The binder covers a largely helical surface of human C11orf68 (UPF0696 protein C11orf68). A helix near the start of the target chain offers alanines and methionines, a second helix and a tyrosine-bearing segment complete the patch, and charged side chains lie among them.

Target sequence: EDGFTAEHLAAEAMAADMDPWLVFDARTTPATELDAWLAKYPPSQVTRYGDPGSPNSEPVGWIAVYGQGYSPNSGDVQGLQAAWEALQTSGRPITPGTLRQLAITHHVLSGKWLMHLAPGFKLDHAWAGIARAVVEGQLQVAKVSPRAKEGGRQVICVYTDDFTDRLGVLEADSAIRAAGIKCLLTYKPDVYTYLGIYRANRWHLCPTLYESRFQLGGSARGSRVLDRANNVELT

Starting binder sequence: SPEEIREEIEELLEKAEELLEEAEKLFKEGVDPRKARELLMEVFKLLWEALRLAEKLGNRELLERAWELIRRAWQLLLMLRELLK

Backbone model:
Amino acid sequence: EDGFTAEHLAAEAMAADMDPWLVFDARTTPATELDAWLAKYPPSQVTRYGDPGSPNSEPVGWIAVYGQGYSPNSGDVQGLQAAWEALQTSGRPITPGTLRQLAITHHVLSGKWLMHLAPGFKLDHAWAGIARAVVEGQLQVAKVSPRAKEGGRQVICVYTDDFTDRLGVLEADSAIRAAGIKCLLTYKPDVYTYLGIYRANRWHLCPTLYESRFQLGGSARGSRVLDRANNVELT
Amino acid sequence: SPEEIREEIEELLEKAEELLEEAEKLFKEGVDPRKARELLMEVFKLLWEALRLAEKLGNRELLERAWELIRRAWQLLLMLRELLK
């Protein structure tokens, strides 16, 4: 169905933030242990609620890898929420510039490249490539959803520190492609996620800032990146 | 029929508001935030269906009512995330 499926999934993703995560933290765990960890917890087999026969007996919200340089910085989310509530009741117009300014003011600047894959070997292989890139320092932090009961597509999120830093976002895209990822990627700032703004929103905002498409050939970048706001190819 | 759709939307919105008020109460009392989260997930399920139907019908008053409940529900969801993360 094409209704509000993305919005329902977004609410469930926010709820998943509240359950335990399975984390490989390169800041405290030797890189030589990564392969064993990946084999123990393939995302196609880790279940959201701990099904019989899965490697986890407890609920898992996310599977994540933190790089050596990862420094958590969620910003002033509480202040962001309060400002957003006040703005919605003010009657002032809400535009992409409004969201950008809110994010800057409250220092909620993180964003993520997203890819969606069906459970199975391709998902587990893609995740392993991303996890290695994080541990090796080409990416900072990534997470992947566990397997849902229905067996639908799962999501890998690859984070960047600052969605307003275009070069940093493009460097992350290049690192993802260097890890062998060929699927479509979309980039979304976390400010939209925290405020519950997805495709079907009452302000007609577009939460996807960039799209990245794999590009065949010898290009060092390996992708063609589109700026959705200006309909301009960046690469 | 349009009237059957309108009645279905109103039933969805009434149930969603009932569950949302219960979730808000549980959150404010601090008693069972995980139950509040469980109720909120059902609230969103009902509200997205109500919104889908209200858009199909073209009824602005029901659309606004659905969006107001969605705003309240998301606000509570984010507060719960900050509490439980």

The binder is an 85-residue minibinder that meets this surface with its second and third helices. All structures and binding effects described here are predicted by computation, and none has been measured at the bench. Each variant is made from, and compared with, the best design so far, called the parent.

## Variant 1: E7K, E14K, M79K

Binder Glu7 and Glu14, on helix 1, make no lasting contact with the target, while Met79 on helix 3 just grazes target Gln81. With lysine at all three positions, the variant scores about level with the parent, which stays. Lys79 grazes Gln81 in the same way and the other lysines remain out of contact, which probably explains why even charge reversal matters so little.

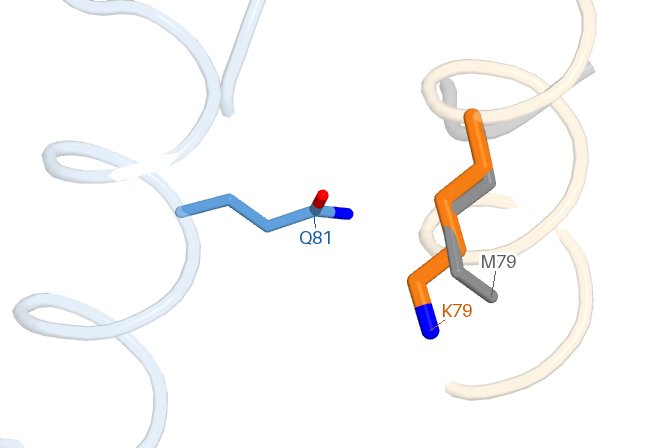
M79K beside target Gln81, with the old side chain in gray, the new one in orange and the target in blue. Each close-up shows one of several predicted models, with close polar atoms joined by dashes; only those that persist from model to model count as bonds in the text.

## Variant 2: M79K, L80F

The same swap near target Gln81 now comes with a change to binder Leu80, which rests against target Met18. The pair is predicted to impair binding severely and is dropped. Phe80 only brushes Met18, and binder Trp74 and Leu77 lose contact with target Leu195 and Ala11, respectively. Since M79K seemed harmless in variant 1, suspicion falls on the phenylalanine, whose rigid ring may not fit where leucine does.

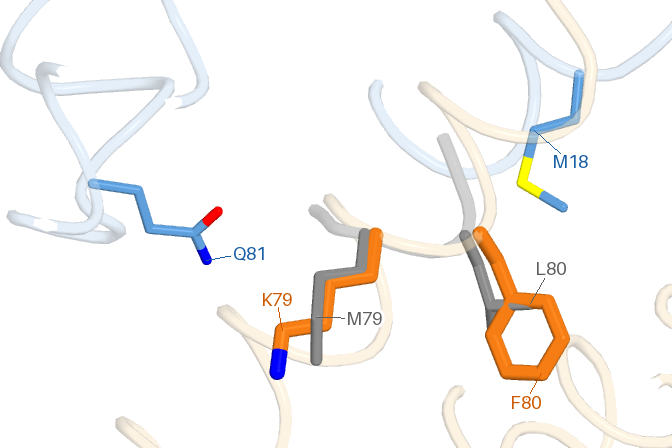
L80F and M79K with target Met18 and Gln81.

## Variant 3: L26K, I70V, Q75M

Binder Leu26 on helix 1 and Ile70 on helix 3 have no stable partner on the target. Gln75 lies against target Gln81 and Glu85, its backbone hydrogen bonding to Gln81. This variant scores above the parent, and all three swaps are carried forward.

Met75 keeps the Glu85 contact, while Lys26 and Val70 stay unengaged. Binder Trp67 trades target Arg202 for Phe4, Leu78 reaches target Met14, and Glu64 loses its salt bridge to Arg202. Helix 3 may be settling into better hydrophobic packing, though no single swap can take the credit.

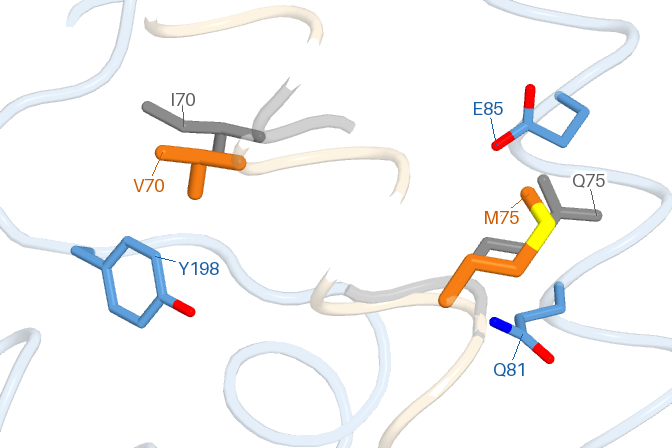
Q75M and I70V with target Gln81, Glu85 and Tyr198.

## Variant 4: W74T, K85N

Binder Trp74 nestles among target Ala10, Ala11, Met14, Gly196 and Tyr198, and hydrogen bonds to the backbone of Tyr194. The binder's terminal Lys85 touches target Asp17 and Trp21. Swapping both puts the variant far below the parent, and it is discarded. The binder can no longer be placed reliably, so there are no new contacts to read. Losing the indole is the likelier cause, as threonine is much too small to fill that space, but K85N may contribute.

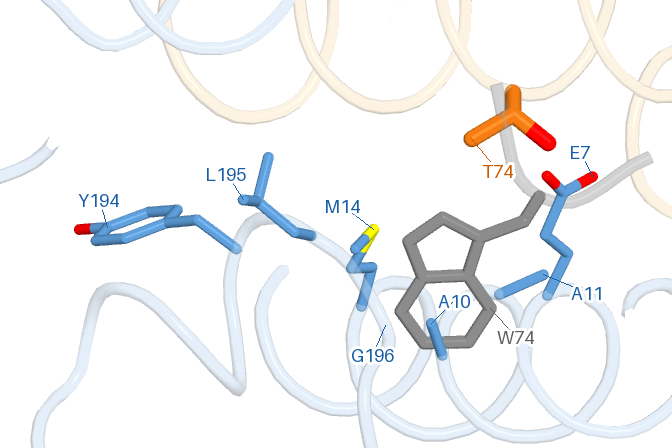
W74T amid target Ala10, Ala11, Met14, Tyr194 and Gly196.

## Variant 5: W48H, W67E, R81Y

Binder Trp48 on helix 2 covers target Phe4, Glu7 and His8, and Trp67 also touches Phe4. Binder Arg81 lies along target Met14, Met18 and Tyr194 and forms a salt bridge with Asp17. Predicted binding is greatly impaired, so the parent stands.

His48 still reaches Phe4 and His8, Glu67 sits by target Ala200 and Asn201, and Tyr81 gives up both the salt bridge and Tyr194. Less aromatic surface and a missing charge pair could each be costly, and their shares cannot be separated here.

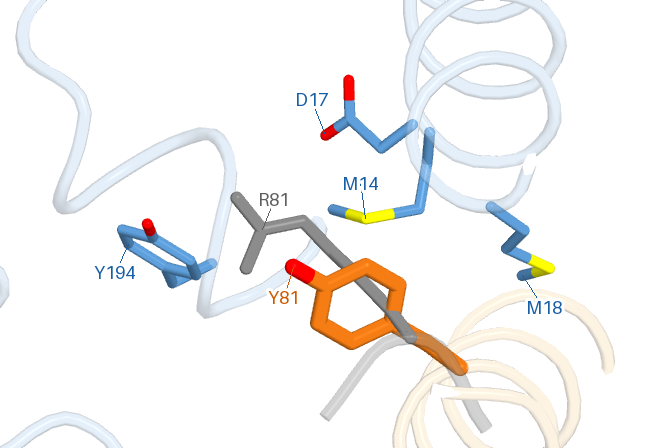
R81Y with target Met14, Asp17, Met18 and Tyr194.

## Variant 6: L19K, E64D, M79R

In the parent, binder Leu19 on helix 1 and Glu64 and Met79 on helix 3 all lack a persistent target contact. The swaps are predicted to improve binding, and this becomes the parent. Of the new residues only Arg79 engages, forming a salt bridge with target Glu85. That is a plausible source of the gain, since arginine reaches farther than lysine, which made no such bridge earlier. Indirect help from the other two swaps remains possible.

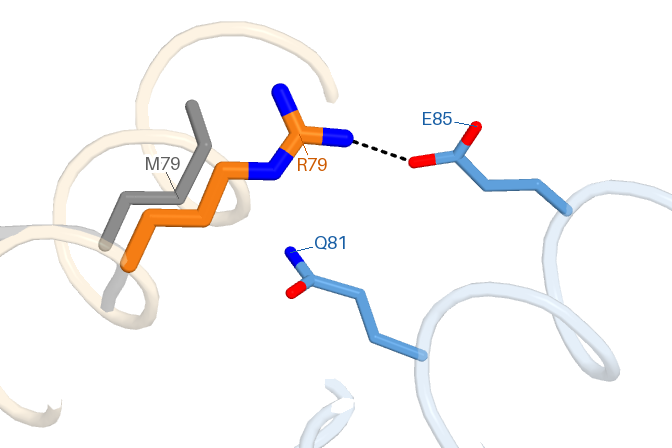
M79R with target Gln81 and Glu85.

## Variant 7: M75R

Binder Met75 now leans on target Gln81 and Glu85, with a hydrogen bond from its backbone to Gln81. Arginine here scores slightly below the parent and is not kept. It adds a salt bridge to Glu85 but loses the backbone bond, and binder Lys85 loses a hydrogen bond to target Ser74. With Arg79 already paired to Glu85, another positive charge may have little to offer.

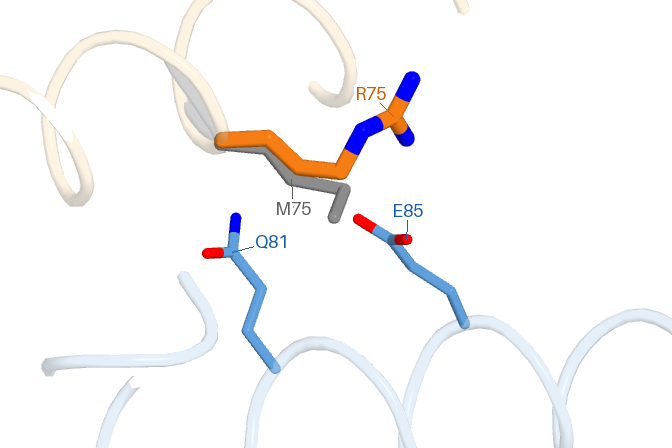
M75R with target Gln81 and Glu85.

## Variant 8: M75Q, L80M

Binder Met75, against target Gln81 and Glu85, returns to glutamine, and Leu80, against target Met18, becomes methionine. Predicted binding is essentially unchanged, and the parent is retained. Both new side chains preserve the local contacts. Flexible methionine seems to adapt at position 80 where phenylalanine may not, and the result cautions against crediting Met75 alone for the gain in variant 3.

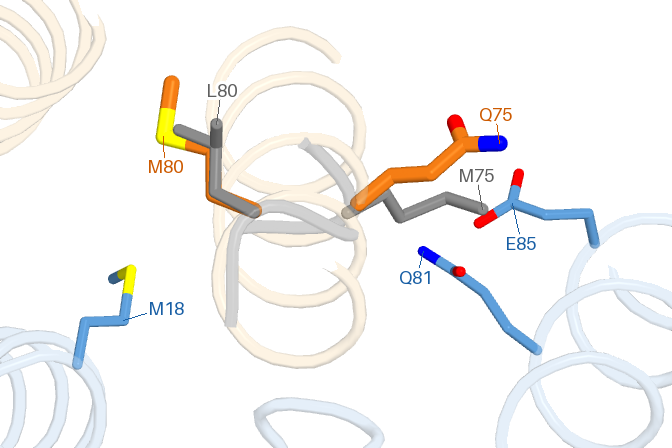
M75Q and L80M with target Met18, Gln81 and Glu85.

## Variant 9: K45L, R71Q

Binder Lys45 on helix 2 contacts target His8, while Arg71 on helix 3 skims target Glu85 and Gln88. The variant scores on a par with the parent and is not adopted. Leu45 keeps the His8 contact, and Gln71 lightly touches target Trp84, Gln88, Leu195 and Trp203. Neither positive charge appears essential, perhaps because neither was in a salt bridge in this parent.

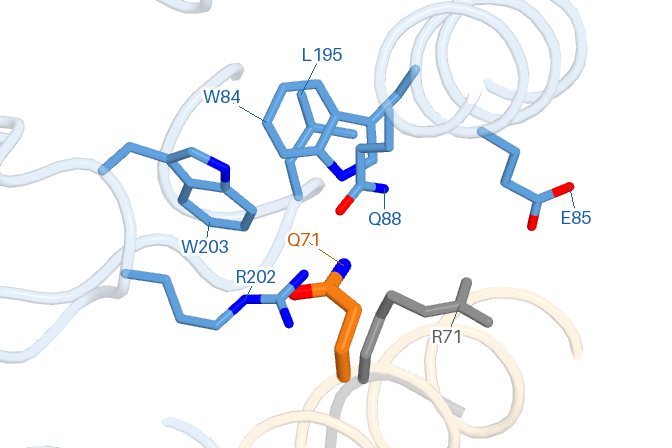
R71Q with target Trp84, Glu85, Gln88, Leu195 and Trp203.

## Variant 10: L78V

Binder Leu78 on helix 3 sits among target Met14, Val77, Gln81 and Tyr194, linking the three parts of the patch. Trimming it by one carbon sends the variant far below the parent, so leucine stays. Val78 reaches only Tyr194, and over on helix 2, binder Lys45 and Trp48 lose target His8. The shorter, beta-branched side chain probably leaves a gap and lets the whole binder shift.

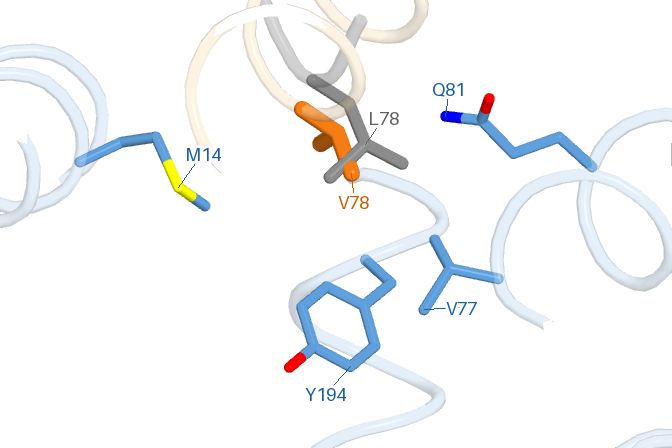
L78V with target Met14, Val77, Gln81 and Tyr194.

## Variant 11: E55D, M75Q

Binder Glu55 on helix 2 touches target Phe4, and Met75 contacts target Gln81 and Glu85. These swaps are predicted to impair binding slightly and are left behind. Gln75 keeps the contacts of methionine, whereas Asp55 no longer holds on to Phe4. Given that M75Q was tolerated in variant 8, the shorter acid is the more likely cause.

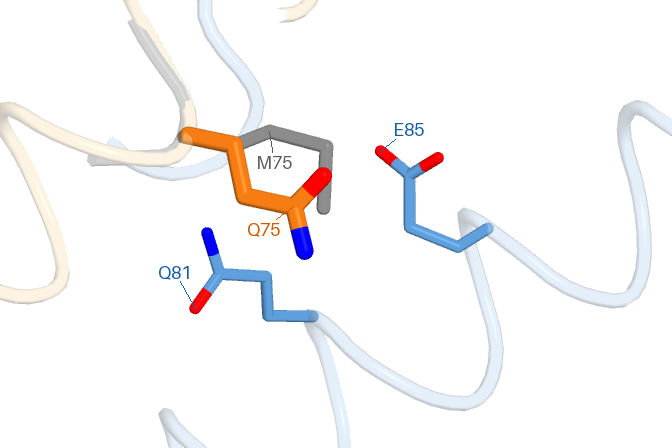
M75Q with target Gln81 and Glu85.

## Variant 12: R71Q, L84Y

Binder Arg71, in glancing contact with target Glu85 and Gln88, again becomes glutamine. Leu84, which rests on target Met18 at the end of helix 3, becomes tyrosine. The variant scores slightly above the parent and replaces it.

Gln71 now hydrogen bonds to target Trp84 and the backbone of Leu195 and lies against Trp203, while Tyr84 hardly reaches Met18. Binder Trp67 also picks up target Ala200 and Arg202. The amide's hydrogen bonds are an appealing explanation, but R71Q gave neither those bonds nor a gain in variant 9, so the small benefit belongs to the pair.

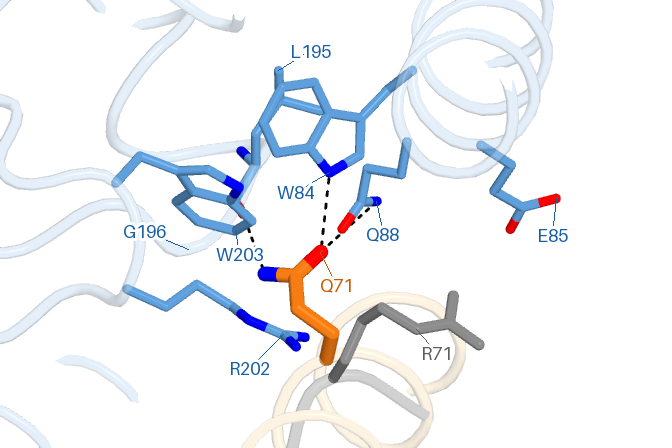
R71Q with target Trp84, Glu85, Gln88, Leu195, Arg202 and Trp203.

## Variant 13: W67V

Binder Trp67 spans target Phe4 and the loop carrying Ala200 and Arg202. Valine in its place is predicted to impair binding sharply, and the tryptophan is kept. Val67 touches only target Ala200 and Asn201, and binder Gln71 loses its hold on target Trp84 and Trp203. The broad ring likely bridges two target loops and steadies the next turn of the binder's helix, which would also fit the fate of W67E in variant 5.

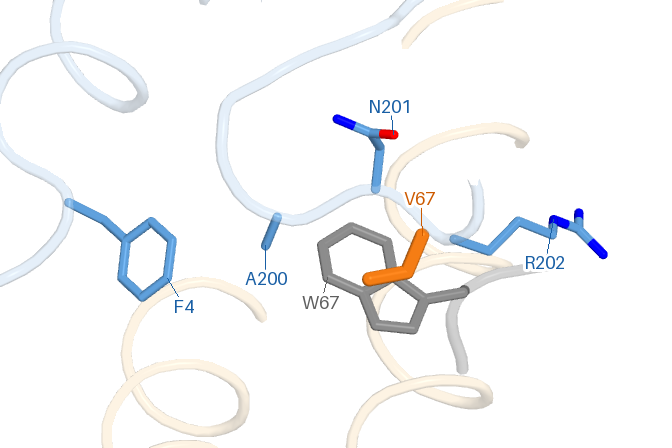
W67V with target Phe4, Ala200, Asn201 and Arg202.

## Variant 14: Q71R, M75H, Y84L

Binder Gln71, bonded to target Trp84 and Leu195, and Tyr84, brushing target Met18, both revert. Met75, by now against target Gln81, Trp84 and Leu195, becomes histidine. The combination scores below the parent and is set aside.

Arg71 exchanges the hydrogen bonds for a salt bridge with target Glu85, and Leu84 settles back on Met18. His75 hydrogen bonds to Gln81 but leaves Trp84 and Leu195. Undoing variant 12 and losing methionine's nonpolar packing may both contribute.

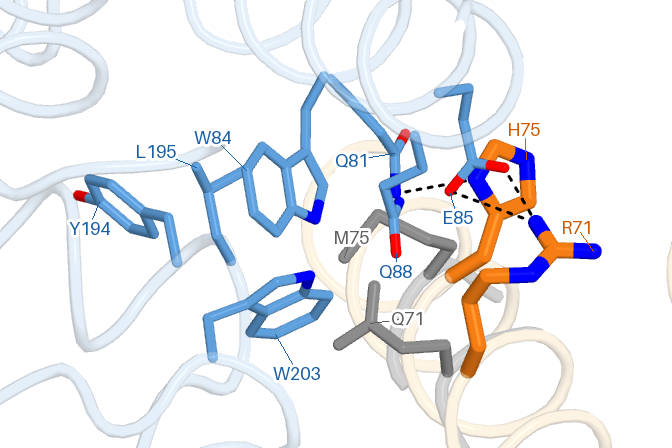
M75H and Q71R with target Gln81, Trp84, Glu85, Leu195 and Trp203.

## The resulting design

Variant 12 is the best overall and scores far above the start, with a confidently predicted interface. It carries L19K, L26K, E64D, I70V, R71Q, Q75M, M79R and L84Y.

Final binder sequence: SPEEIREEIEELLEKAEEKLEEAEKKFKEGVDPRKARELLMEVFKLLWEALRLAEKLGNRELLDRAWELVQRAWMLLLRLRELYK

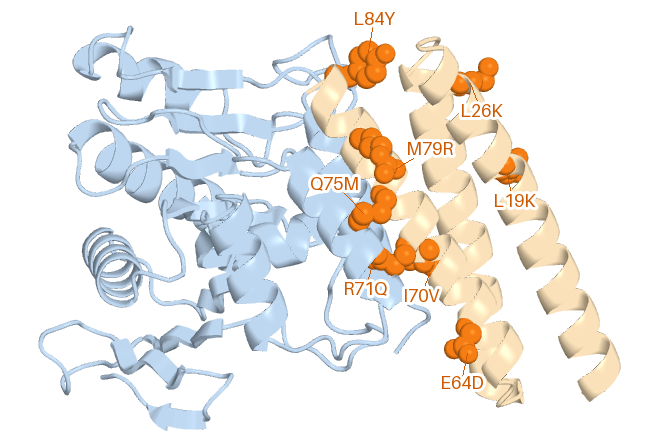
The final complex, with the target in pale blue, the binder in pale orange and the side chains that differ from the start as orange spheres.

## What this target wants

The predictions favor large hydrophobic side chains on binder helix 3 that tie separate parts of the target together. Single swaps make the clearest case for Trp67, between target Phe4 and Arg202, and Leu78, between target Met14 and Val77. Combined swaps suggest the same for Trp74 and support keeping Arg81 opposite target Asp17. On helix 2, they point to Trp48 and the full length of Glu55 against target Phe4.

Around that core, the favored binder has arginine at 79 to pair with target Glu85, a glutamine at 71 that can hydrogen bond to target Trp84 and Leu195 (a modest gain, seen with Tyr84), methionine or glutamine at 75, and leucine or methionine at 80. The predictions argue against shrinking the hydrophobic anchors and, more tentatively, against a ring at 80 or arginine or histidine at 75.